Target, an HNH endonuclease signature motif containing protein from Alphaproteobacteria (possibly one domain of it): MAKLTYAQVSEVLKLAPETGRLFWRKRPTHLCKDEHQAKVWNSLYAGKEALYSINSAGYRTGCIFRSQQLAHRVVWLLHSGEWPTHNIDHINGIRTDNRIANLRAVTKAENLRNRALSSKNTSGVMGVHWSAKDERWIAAIIHDGRYIHLGSFVAFDDAVAARKGGEREYGFHPNHGRPA

Starting minibinder, 66 residues: MKAIDIVRRFLQENNLPSEEFESFLASSEANGGKIDLAEFARLLQRAGKVPPRTIDKLLDALHDAQ

The site centred on a helical stretch of the target that includes Gln37, Val40, Ser43, Leu44 and Tyr45, with Trp24, Lys33 and Arg66 nearby. The binder met it with helices 3 and 4 and the loop between them. All structures and effects on binding described here came from computational prediction, not from experiment. Each round altered the best design so far, the incumbent, and substitutions always refer to the binder.

## Round 1

Introduced together, P51V, P52F and I55Y were a predicted setback for binding. In helix 4, Pro52 had rested on target Trp24 and Tyr45, and Ile55 on target Leu44 and Tyr45, while the backbone of loop residue Pro51 hydrogen-bonded to Tyr45. The variant could not be placed reliably. The new aromatic rings may have crowded this hydrophobic patch, although no substitution was tested alone.

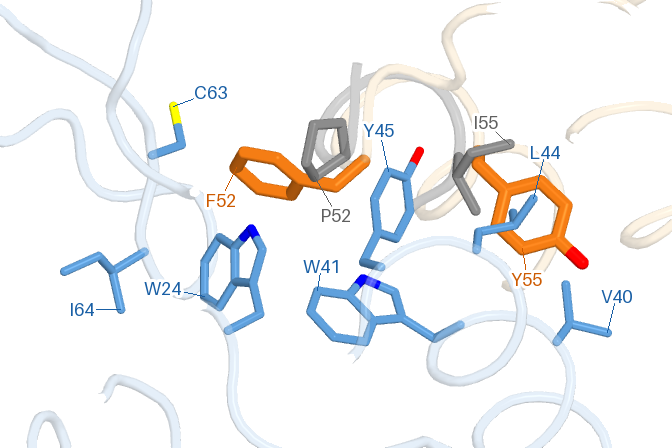
P52F and I55Y overlaid on the earlier pose near target Trp24, Leu44 and Tyr45, with old side chains gray, new ones orange and target residues blue. Only one of the repeated predictions is pictured each time, with dashes for its possible hydrogen bonds; a bond that most other predictions lack is treated as absent in the text.

## Round 2

The A38E, K49P, I55M variant probably bound the target better, and became the incumbent. In helix 3, Ala38 had made no lasting contact, whereas Glu38 lay against target His36 and formed a salt bridge with target Lys39. Met55 kept the packing on target Leu44 and Tyr45, and Pro49 gave up the lysine's contact with target Tyr52. Elsewhere, binder Asp56 gained a salt bridge to target Arg27, while binder Asp60 lost target Lys33 and binder Leu59 lost target Val40. The gain could not be assigned to one change.

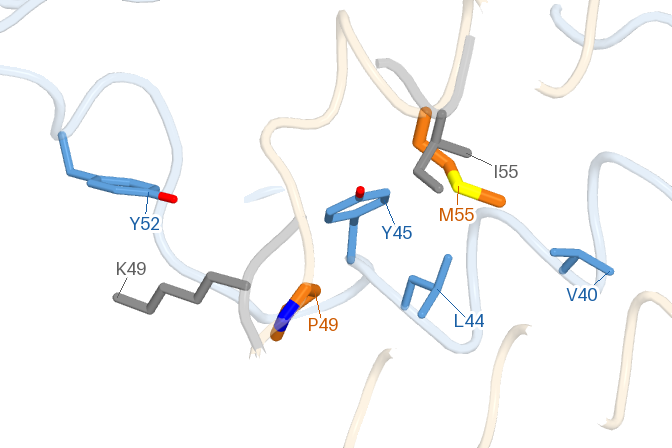
I55M and K49P with target Val40, Leu44, Tyr45 and Tyr52.

## Round 3

With S27R and V50P, predicted affinity was higher than the incumbent's, and both were carried forward. Position 27, in helix 2, made no persistent target contact before or after. Pro50 retained the valine's backbone hydrogen bond to target Tyr45, and neighbouring Pro49 now packed on that ring. Consecutive prolines may have stiffened the loop in a suitable shape, though a contribution from S27R was not excluded.

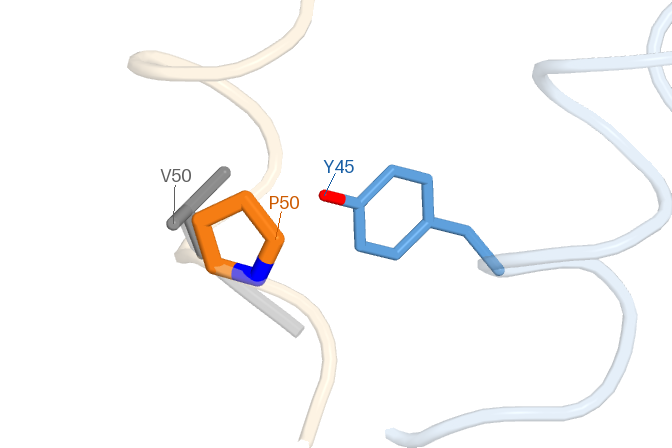
V50P beside target Tyr45.

## Round 4

Relative to the incumbent, Q45D, P51L and D60Y seemed to strongly disfavor complex formation in the model, which found no dependable binding arrangement. Gln45 had hydrogen-bonded to the backbone of target Ser43 and packed on target Leu44, and Pro51 had only grazed target Tyr45 and Tyr52. Asp60, in helix 4, had formed a salt bridge with target Arg66. Tyrosine cannot supply that charge, which was one plausible cause.

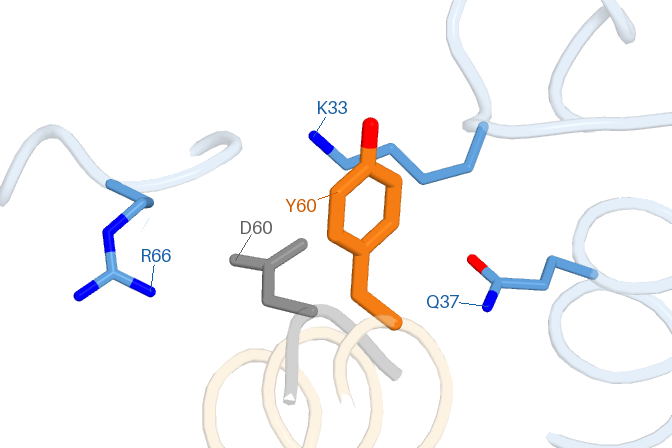
D60Y overlaid on the earlier pose, with target Lys33, Gln37 and Arg66.

## Round 5

According to the prediction, E38W and D56K made the binder much worse at holding the target, and its position became uncertain. Glu38 had paired with target Lys39, while Asp56 in helix 4 had paired with target Arg27 and hydrogen-bonded to target Trp41. Both acids were removed, and Lys56 would have brought a positive charge toward an arginine, suggesting repulsion.

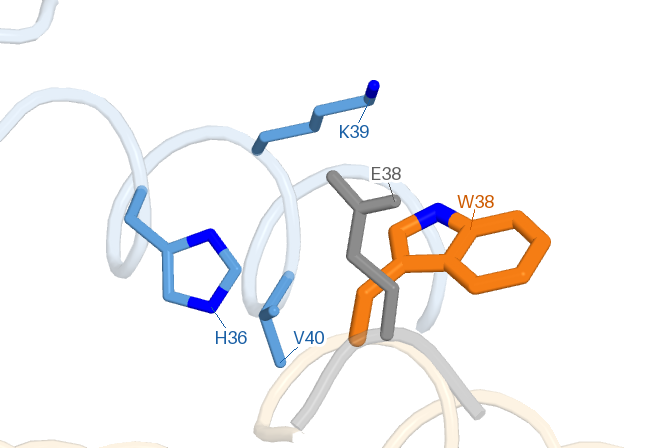
E38W overlaid on the earlier pose, with target His36, Lys39 and Val40.

## Round 6

On its own, D60Q was a large setback for predicted binding, leaving no well-defined complex. Glutamine is polar but longer and uncharged, so it could not reproduce the salt bridge from Asp60 to target Arg66. This result implied that the charge mattered, and could also account for round 4.

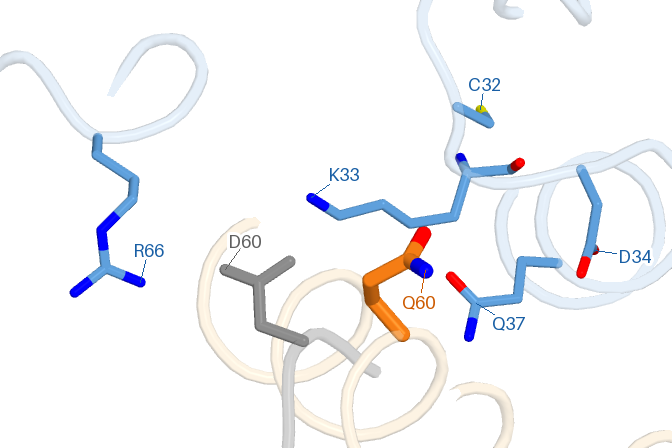
D60Q overlaid on the earlier pose, with target Lys33, Gln37 and Arg66.

## Round 7

The E38I variant was expected to bind about as well as the incumbent, and was not adopted. Isoleucine still packed on target His36 but lost both the packing and the salt bridge with target Lys39. Unlike the charge at position 60, this one appeared dispensable.

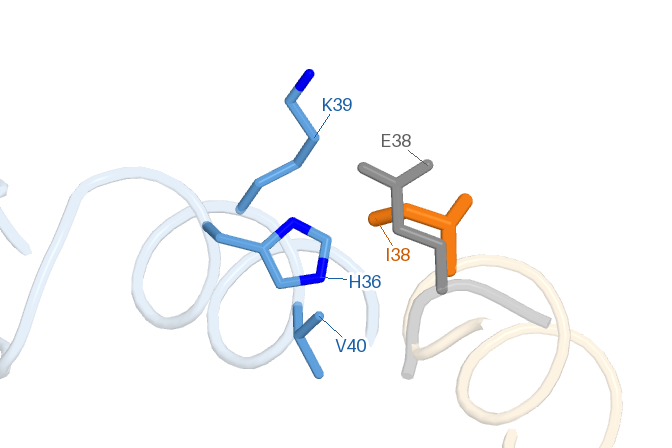
E38I with target His36, Lys39 and Val40.

## Round 8

For H63W, computed affinity was higher, and the variant became the incumbent. His63, late in helix 4, had packed on target Lys33; tryptophan kept that contact and extended to target Asp34. Its larger ring probably covered more of this target loop, including the nonpolar stem of the lysine.

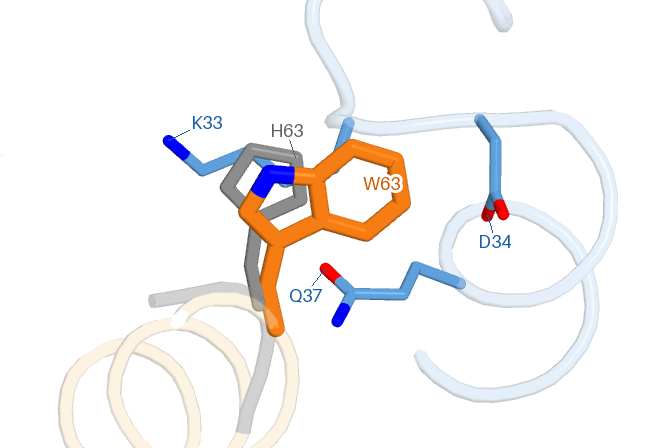
H63W with target Lys33, Asp34 and Gln37.

## Round 9

Together, E38Q, L59A and D60N were predicted to strongly disfavor complex formation, and no convincing placement emerged. Leu59, in helix 4, had packed on target Gln37 and Trp41, with a backbone hydrogen bond to Gln37, and alanine offered much less surface. The amides removed the salt bridges to target Lys39 and Arg66. Given rounds 6 and 7, position 60 was a likelier cause than position 38, with the share of L59A unresolved here.

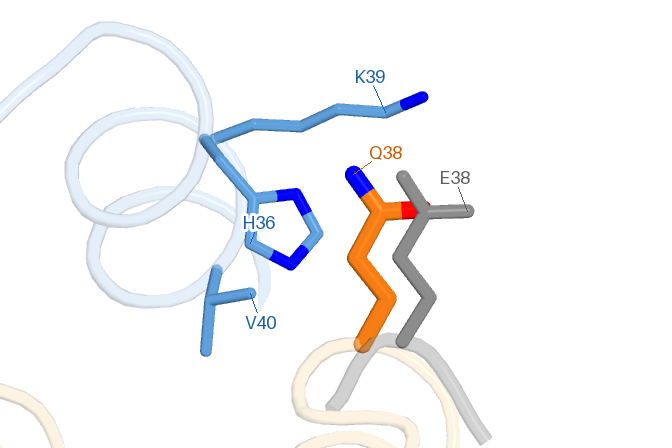
E38Q overlaid on the earlier pose, with target His36, Lys39 and Val40.

## Round 10

In the prediction, D56L, K57R and L59K left the binder far less able to hold the target, with no reliable docked structure. Lys57 had only brushed target Arg66, and arginine preserved its charge. The other changes looked more disruptive: Leu56 could not make the aspartate's polar bonds to target Arg27 and Trp41, and Lys59 put a charge where leucine had lain against Trp41.

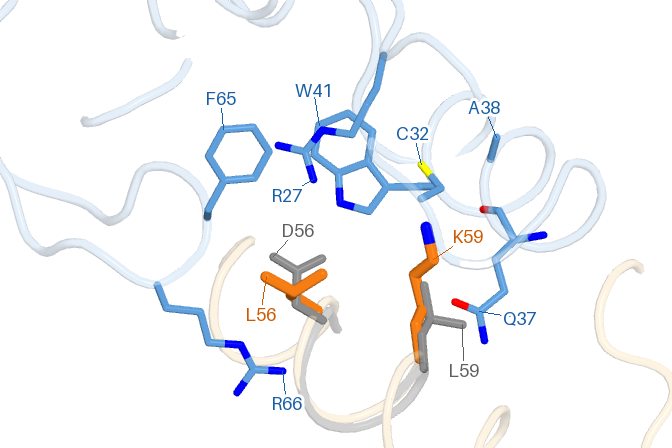
L59K and D56L overlaid on the earlier pose, with target Arg27, Gln37, Trp41 and Arg66.

## Round 11

Introducing A41I and P50V was a major setback for modelled binding, and the resulting arrangement was uncertain. Ala41, in helix 3, had packed on target Leu44, and Pro50 had made the backbone hydrogen bond to target Tyr45. Valine had supported that bond in earlier designs, so suspicion fell mainly on isoleucine being too bulky for position 41.

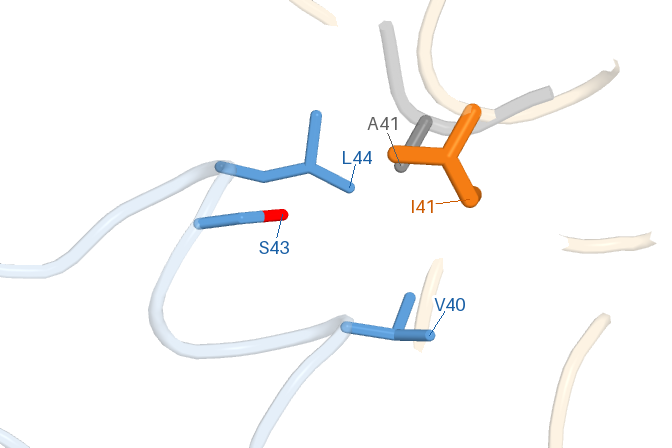
A41I with target Val40, Ser43 and Leu44.

## Round 12

The E38W, R53H, T54I variant was predicted to bind better, and replaced the incumbent. Trp38 gave up target His36 and the salt bridge, instead spreading across target Lys39, Val40 and Ser43. In helix 4, His53 packed on target Cys63 as arginine had, and position 54 still made no consistent contact. Binder Arg42 gained a hydrogen bond to target Ser43, and binder Pro52 gained packing on target Trp41. The broad tryptophan ring was a plausible but unisolated contributor, and its acceptance here pointed to D56K as the problem in round 5.

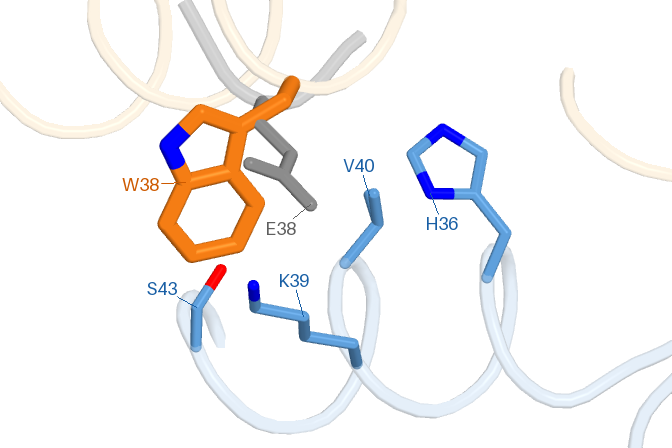
E38W with target His36, Lys39, Val40 and Ser43.

## Round 13

With L59A alone, predicted affinity was far lower, and the binder could not be confidently positioned. Alanine could in principle keep the backbone hydrogen bond to target Gln37, so the likely loss was the leucine side chain's packing on target Gln37 and Trp41.

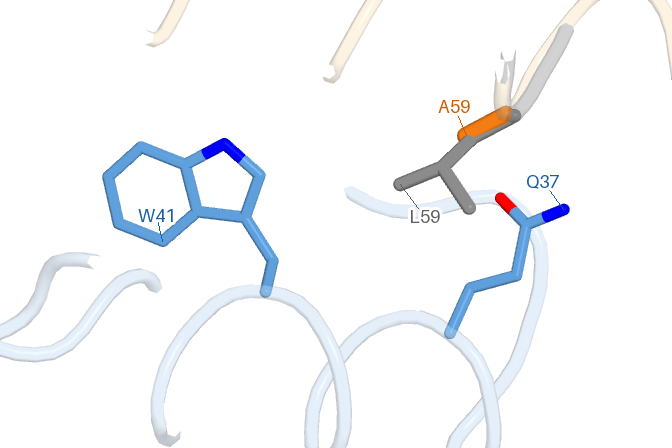
L59A overlaid on the earlier pose, with target Gln37 and Trp41.

## Round 14

Relative to the incumbent, Q45E seemed to leave predicted complex formation unaffected, and was not retained. Gln45, in helix 3, had hydrogen-bonded to the backbone of target Ser43, whereas glutamate made only marginal contact with target Ser43 and Leu44. That bond apparently contributed little.

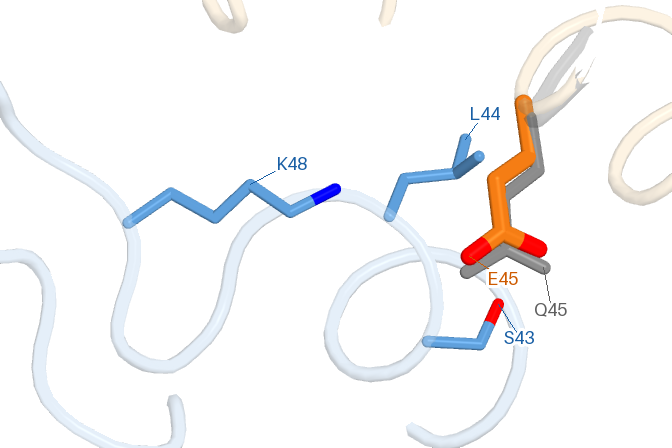
Q45E with target Ser43, Leu44 and Lys48.

## Round 15

According to the prediction, L44Y and L59Y made the binder much worse at holding the target, without a trustworthy bound arrangement. Binder Leu44, in helix 3, had packed on the target's own Leu44, and binder Leu59 on target Gln37 and Trp41. The larger, hydroxyl-bearing rings may have fitted poorly at either position.

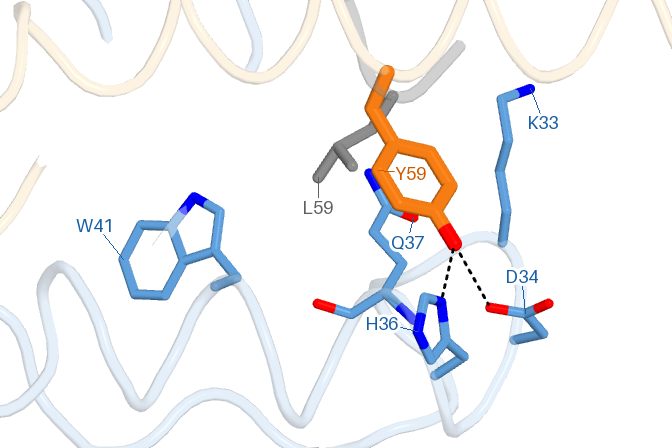
L59Y overlaid on the earlier pose, with target Lys33, Gln37 and Trp41.

## Final design and target preferences

The best design overall came from round 12: MKAIDIVRRFLQENNLPSEEFESFLARSEANGGKIDLWEFARLLQRAGPPPPHIMDKLLDALWDAQ

It differed from the start by S27R, A38W, K49P, V50P, R53H, T54I, I55M and H63W. Its predicted binding was far better, with a confidently modelled interface.

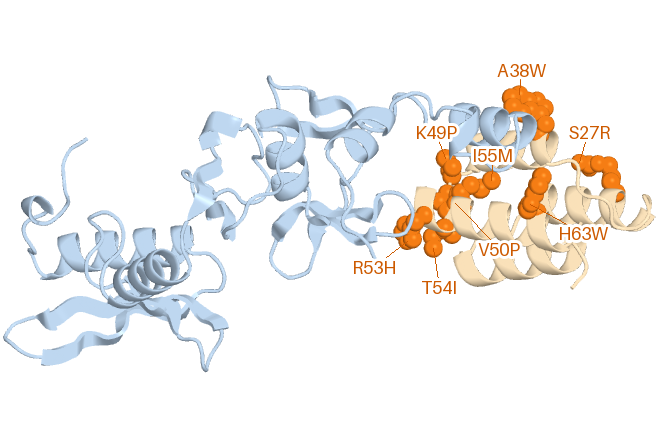
The final complex, with the target pale blue, the binder pale orange and side chains that differ from the start as orange spheres.

The predictions favored a binder with acids at positions 56 and 60, facing target Arg27 and Arg66, and leucine at 59 against target Gln37 and Trp41. Single substitutions supported Asp60 and Leu59, while the case for Asp56 rested on combined changes. Around target Leu44 and Tyr45, the favored design kept compact or flexible nonpolar residues: binder Ala41, Leu44, Pro49, Pro50, Pro52 and Met55. Tryptophan suited the ends of the interface, at 63 over target Lys33 and Asp34 and, less certainly, at 38 over target Lys39, Val40 and Ser43. Neither an acid at 38 nor the hydrogen bond from Gln45 appeared necessary. The predictions argued against neutralizing Asp60 or shrinking Leu59 and, on evidence from combined substitutions only, against removing the acid at 56 or adding bulk at 41, 44, 52, 55 or 59.